The target is the protein component of ribonuclease P from Alphaproteobacteria, part of the enzyme that trims the 5′ leader from precursor tRNA. The site is a lysine- and arginine-rich surface where strands bearing exposed isoleucines meet helices and loops.

Target sequence: MCSTLGDKNQSISSLKNRADFLRLNKSGKKWIAKNLIIQADEGTGEGRLRYGITVTKKTYKSAVKRNRIKRRLRALANDILKNKAIKNKDYVLIGRPSTLDAPYQTLEKDLIWCLKRMECHA

Starting design, a 92-residue minibinder: HEEEEEEEIEEMMEALDEILDILAEAQRRRKLSEEAQIKIFRILMNLPMLSPKFKRKAREIMKKGDVSPETLIQKWLSLILSIRFEYFLEFQ

The binder engages mainly through helices 1 and 4. Its Leu20, Leu77 and Leu81 cover target Ile32, Ile37 and Ile94, with polar contacts around them. All structures and binding effects here are computed, and none is measured.

## Trial 1: positions 84 and 85

Glutamine goes in place of Arg84, which hydrogen-bonds to target Thr54 and touches Thr56, and methionine in place of Phe85, which lies against target Arg18, Phe21, Leu22 and Asn25. The pair is predicted to be neutral, and the starting design stays. Gln84 has no stable contact and Met85 gives up Arg18. A new backbone bond from binder Gln92 to target Ile53 may compensate.

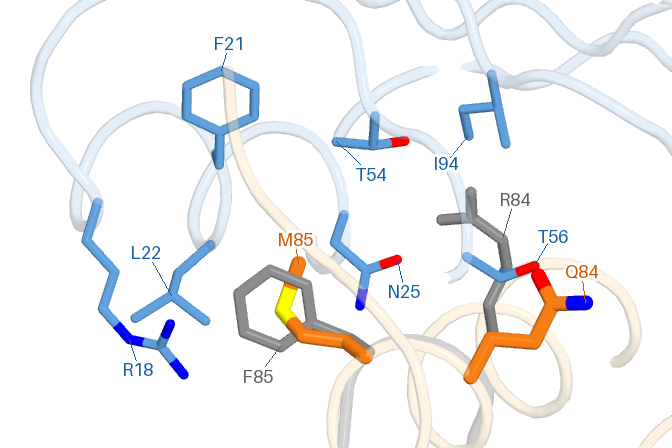
Gln84 and Met85 (orange) replace arginine and phenylalanine (gray) near target Arg18, Phe21, Thr54 and Thr56 (blue). Dashes in these pictures mark polar contacts in a single prediction; a bond that most other predictions lack is treated as absent in the text.

## Trial 2: positions 30 and 78

This trial puts tyrosine in place of Arg30, near the like-charged target Arg117, and lysine in place of Ser78, which hydrogen-bonds to target Lys30. Predicted affinity holds level, so neither is kept. Tyr30 hydrogen-bonds to Arg117, and Lys78 to the backbone of target Lys26. Relieving one repulsion while adding positive charge elsewhere may be an even trade.

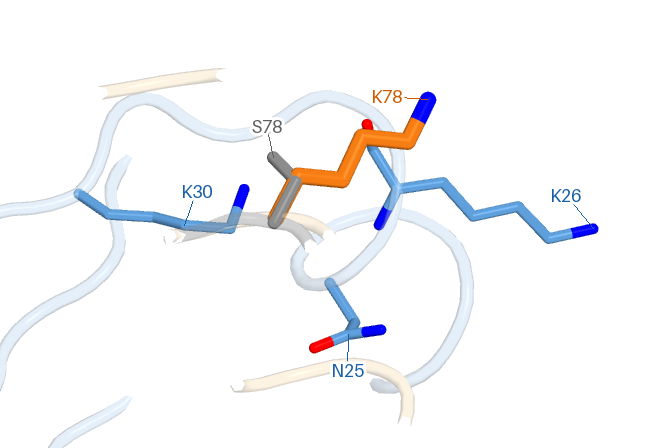
Lysine in place of Ser78, with target Asn25, Lys26 and Lys30.

## Trial 3: positions 10 and 91

The substitutions are leucine in place of Glu10, which has no lasting contact, and glutamate in place of Phe91, a tail residue grazing target Arg18 and Ile53. The modelled interface fares about the same, and both are dropped. Glu91 gains salt bridges to target Arg66 and Lys70 and a backbone bond to Val55. These may only repay the cost of taking charges out of water.

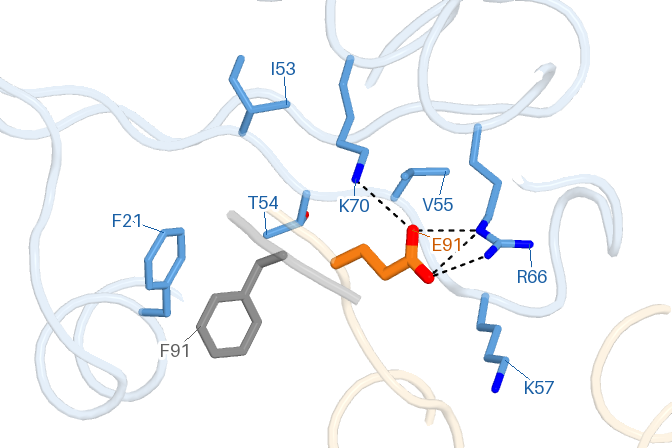
Glutamate in place of Phe91, with target Val55, Arg66 and Lys70.

## Trial 4: positions 24 and 85

Glycine goes in place of Ala24, which rests on target Ile32, and methionine again in place of Phe85, against the target helix from Arg18 to Asn25. Predicted affinity rises, making this the best design so far. Gly24 only brushes Ile32 and Met85 loses Arg18, but binder Gln74 now reaches target Lys29, and binder Ser78 bonds to the Asn25 backbone. Less bulk may let the helices settle differently, though neither substitution is tested alone.

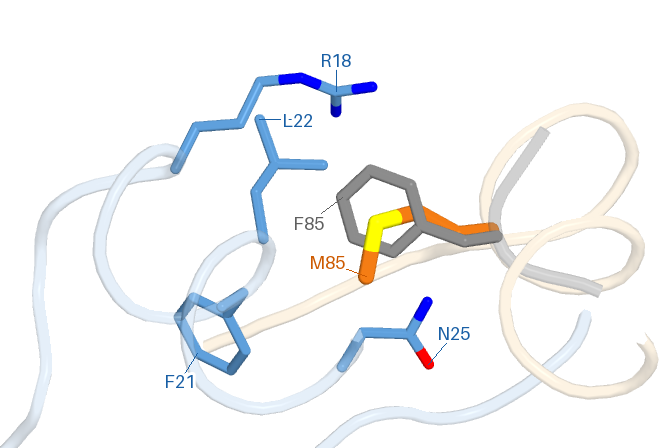
Methionine in place of Phe85, with target Arg18, Phe21, Leu22 and Asn25.

## Trial 5: positions 78 and 88

Histidine is tried in place of Ser78, a hydrogen-bond partner of target Asn25 and Lys30, with tryptophan in place of Phe88, which touches target Thr56 and shares a backbone bond with Lys57. The result is predicted to be neutral and is set aside. His78 leans on target Asn25 and Lys26, but the Lys30 and Lys57 bonds disappear, perhaps cancelling that gain.

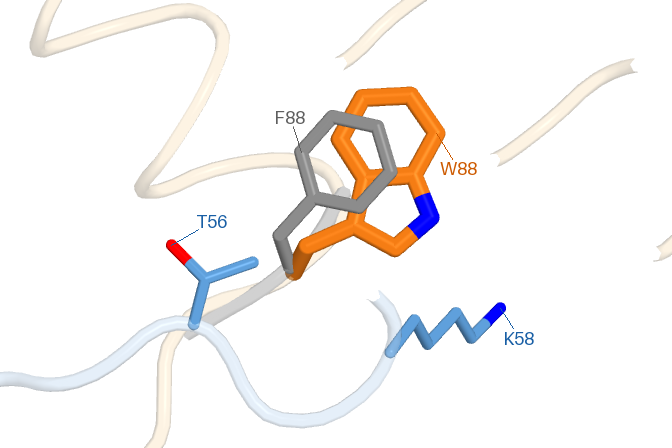
Tryptophan in place of Phe88, with target Thr56 and Lys58.

## Trial 6: positions 13 and 77

Alanine goes in place of Met13, which touches target Thr56 from helix 1, and isoleucine in place of Leu77, which meets target Lys30 and Ile32 from helix 4. The modelled interface improves, and both carry forward. Ala13 has no regular partner, Ile77 keeps the same neighbours, and binder Leu20 gains target Ile32. A closer hydrophobic fit is possible, but that contact also appeared in neutral trials and explains little alone.

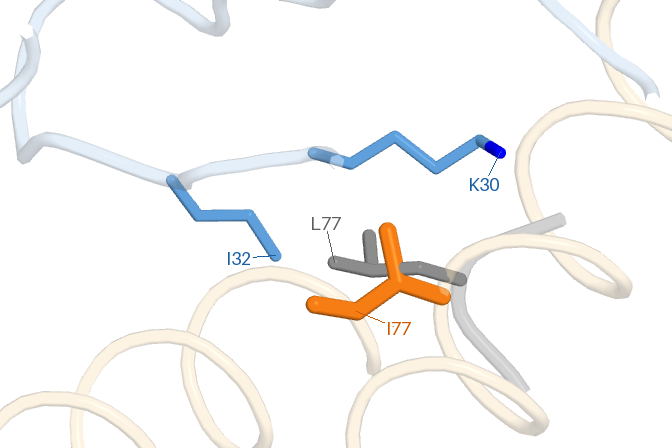
Isoleucine in place of Leu77, with target Lys30 and Ile32.

## Trial 7: positions 23 and 81

This variant has alanine in place of Leu23, which skims target Ile32, and methionine in place of Leu81, which nestles among target Lys30, Ile37, Gln39 and Ile94. Predicted affinity falls, and both leucines stay. Met81 retains only Lys30 and Ile37, while binder Asp17 loses its backbone bond to target Arg96 and its contact with Pro97. Branched leucine probably fills this hollow better than flexible methionine.

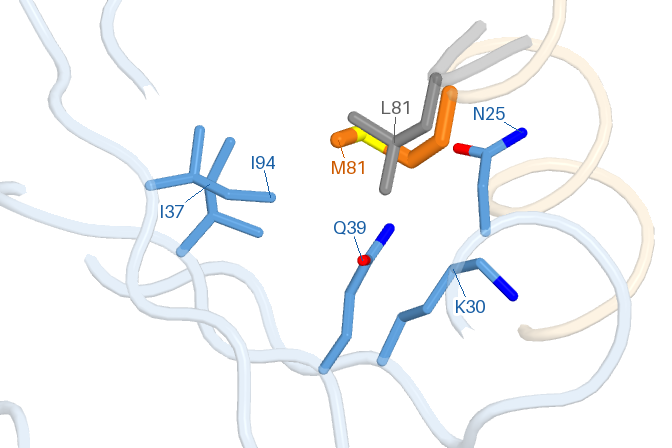
Methionine in place of Leu81, with target Lys30, Ile37, Gln39 and Ile94.

## Trial 8: positions 78 and 84

Threonine goes in place of Ser78, bonded to target Lys30, and glutamate in place of Arg84, which contacts target Thr54 and Thr56. The pair is predicted to be beneficial and gives the new best design so far. Thr78 preserves serine's contacts, while Glu84 hydrogen-bonds to Thr56 and forms a salt bridge with target Lys58. Binder Asp17 switches from target Arg96 to Lys58, and binder Glu90 pairs with target Lys57. The charge reversal plausibly suits this basic loop, although threonine may contribute.

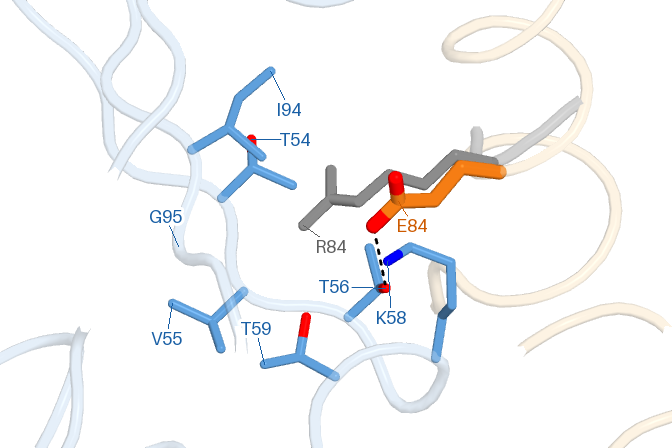
Glutamate in place of Arg84, with target Thr54, Thr56 and Lys58.

## Trial 9: positions 17 and 28

Helix 1 receives glutamine in place of Asp17, salt-bridged to target Lys58, and phenylalanine in place of Arg28, which lies on target Trp113. The modelled interface deteriorates, so neither is retained. Phe28 still meets Trp113, and Gln17 turns to target Arg96 and Pro97. Its hydrogen bond to Arg96 may be a poor exchange for the salt bridge.

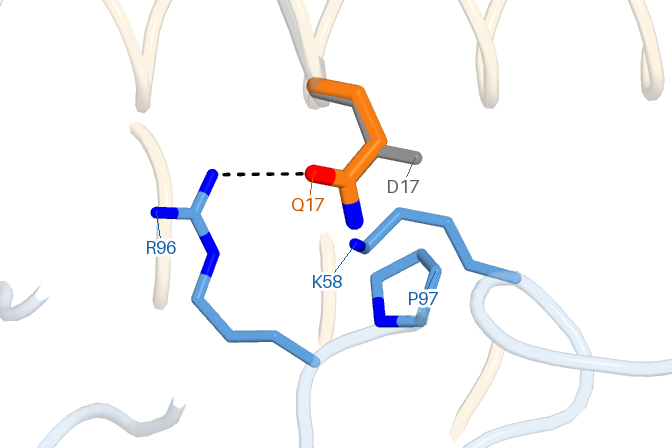
Glutamine in place of Asp17, with target Lys58, Arg96 and Pro97.

## Trial 10: positions 89 and 91

The tail takes methionine in place of Leu89, beside target Thr56, and tyrosine in place of Phe91, beside target Arg18. Predicted affinity is essentially unchanged, and the pair is dropped. Met89 shifts to target Thr54 while Tyr91 stays on Arg18, suggesting that the tail tolerates similar side chains.

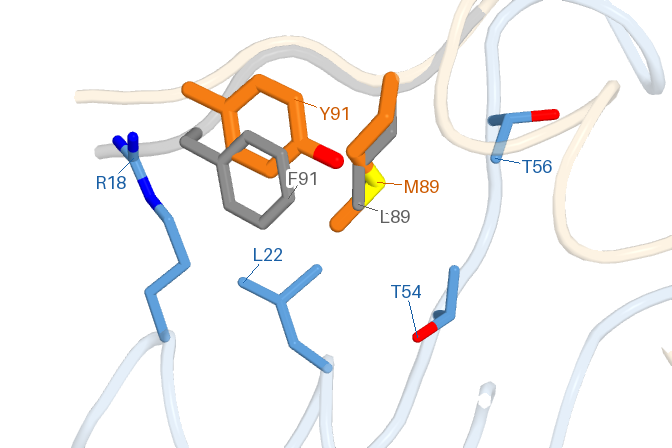
Methionine and tyrosine in place of Leu89 and Phe91, with target Arg18, Thr54 and Thr56.

## Trial 11: positions 78 and 88

Proline goes in place of Thr78, hydrogen-bonded to target Lys30, and tryptophan in place of Phe88, which touches target Lys58 and bonds to the Lys57 backbone. This is predicted to be deleterious and is discarded. Both bonds vanish, although Trp88 lies along the loop, and binder Gln74 loses its bond to the Lys30 backbone. Proline distorting helix 4 is the likelier cause, since Trp88 was tolerated in trial 5.

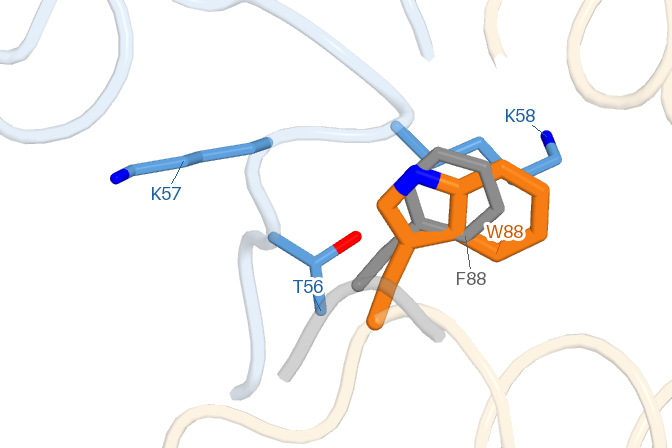
Tryptophan in place of Phe88, with target Thr56, Lys57 and Lys58.

## Trial 12: positions 17 and 74

Here alanine stands in place of Asp17, the partner of target Lys58, and glycine in place of Gln74, which lies along target Lys29 and Lys30 and bonds to the latter's backbone. Predicted affinity falls sharply, and neither carries forward. Ala17 cannot form the salt bridge, and Gly74 makes no lasting contact. Each helix seems to lose a polar anchor, and glycine may also loosen helix 4.

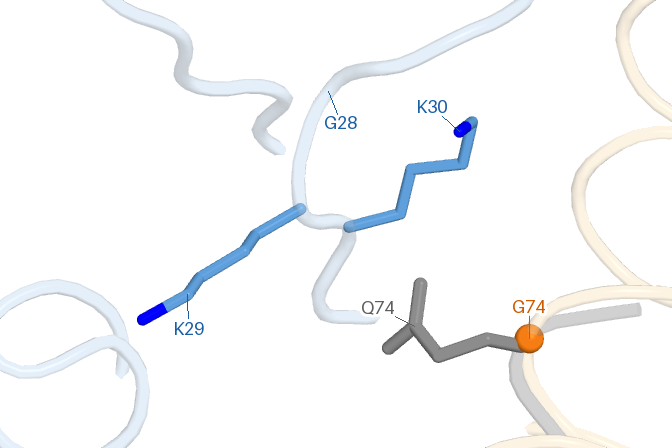
Glycine in place of Gln74, with target Gly28, Lys29 and Lys30.

## Trial 13: positions 23 and 74

Histidine goes in place of Leu23, at the edge of target Ile32, and glutamate in place of Gln74, bonded to the target Lys30 backbone. The modelled interface deteriorates greatly, and the variant is dropped. His23 remains marginal, while Glu74 loses the bond and only grazes the strand despite the nearby lysines. A likely reason is that glutamate cannot donate a hydrogen bond as glutamine's amide can.

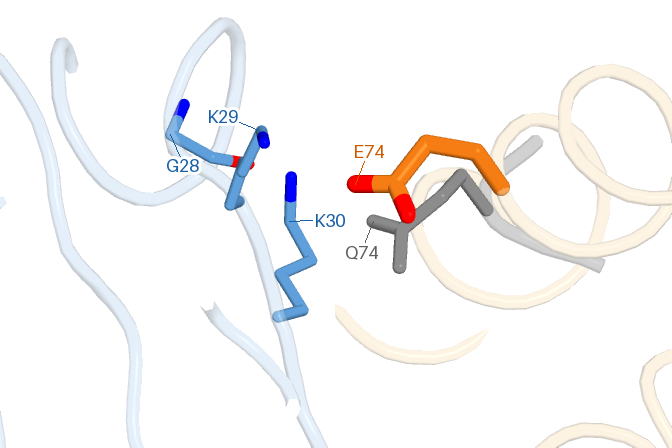
Glutamate in place of Gln74, with target Gly28, Lys29 and Lys30.

## Trial 14: positions 23 and 84

This trial puts glutamate in place of Leu23, in light contact with target Ile32, and asparagine in place of Glu84, which engages target Thr56 and Lys58. The pair is predicted to be strongly deleterious and is not kept. The binder cannot be placed reliably, so its contacts are unknown. Losing the acid facing Lys58 could matter, as could putting a charge where leucine may support the fold.

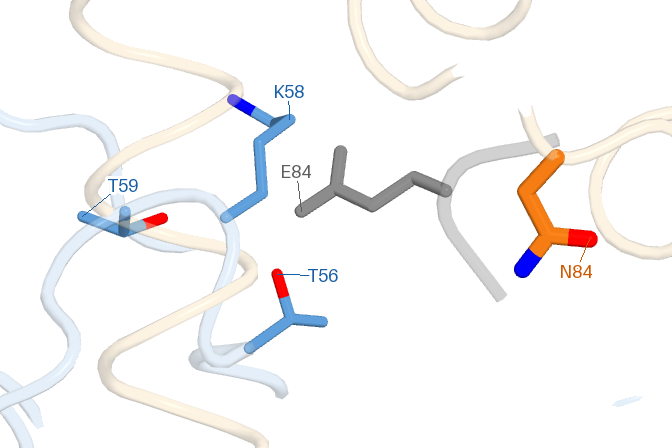
Asparagine in place of Glu84, overlaid on the earlier design's pose, with target Thr56, Lys58 and Thr59.

## Trial 15: positions 24 and 27

Valine goes in place of Gly24, close to target Ile32, and histidine in place of Gln27, which touches target Trp31 and bonds to the backbones of Lys30 and Ile32. A large fall in predicted affinity follows, leaving the best design so far unchanged. Val24 meets target Ile32, Ala33 and Lys34, but His27 lacks the Lys30 bond. Valine may crowd the strand, and histidine may be unable to bridge it as glutamine does.

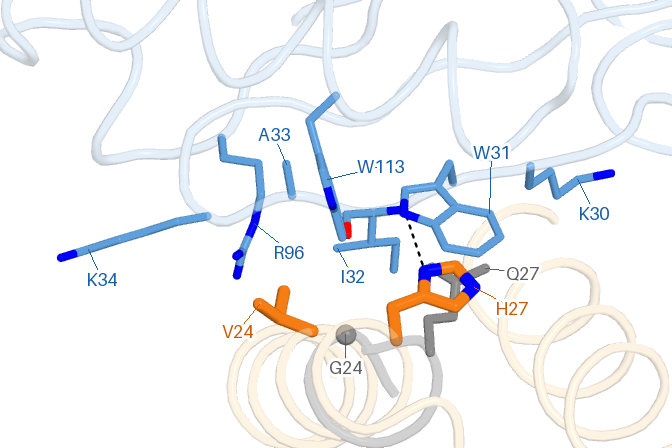
Valine and histidine in place of Gly24 and Gln27, with target Lys30 through Lys34.

## Trial 16: positions 74 and 88

Leucine is tried in place of Gln74 and methionine in place of Phe88, residues that bond to the backbones of target Lys30 and Lys57 respectively. The modelled interface deteriorates severely, and both are discarded. Leu74 still touches Lys30 and Met88 touches target Lys58, but both bonds are gone, as is binder Asp17's salt bridge to Lys58. Nonpolar contact apparently cannot replace this polar network.

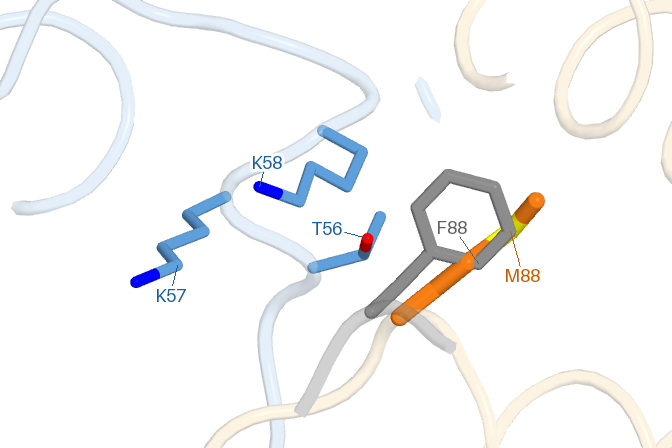
Methionine in place of Phe88, with target Thr56, Lys57 and Lys58.

## The resulting design

The best design overall comes from trial 8 and carries Ala13, Gly24, Ile77, Thr78, Glu84 and Met85. It is predicted to be far better than the start, with a confidently modelled interface.

Final sequence: HEEEEEEEIEEMAEALDEILDILGEAQRRRKLSEEAQIKIFRILMNLPMLSPKFKRKAREIMKKGDVSPETLIQKWITLILSIEMEYFLEFQ

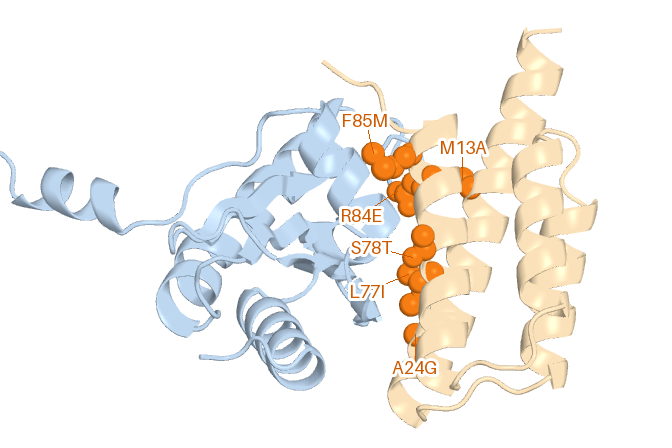
The whole complex, with the target pale blue, the binder pale orange and side chains that differ from the start as orange spheres.

## What this target wants

The predictions favor a hydrophobic centre flanked by well-placed polar groups, although paired substitutions leave individual roles inferred. Binder Leu20, Ile77 and Leu81 supply branched side chains for the target's isoleucines. Binder Gln27 and Gln74 offer amides to the exposed backbone at target Lys30 and Ile32, and every variant replacing either has much lower predicted affinity. Acids are favored at binder positions 17 and 84, facing target Lys58. Small residues suit positions 13 and 24, a small hydroxyl side chain suits 78, and methionine fits at 85.

The predictions argue against proline in helix 4, methionine at 81 and added bulk at 24. Extra contacts from the tail bring no evident gain. Even on this basic surface, negative charge appears useful where it pairs with the lysine-rich loop, and is best avoided where it displaces an amide bonded to the target's backbone.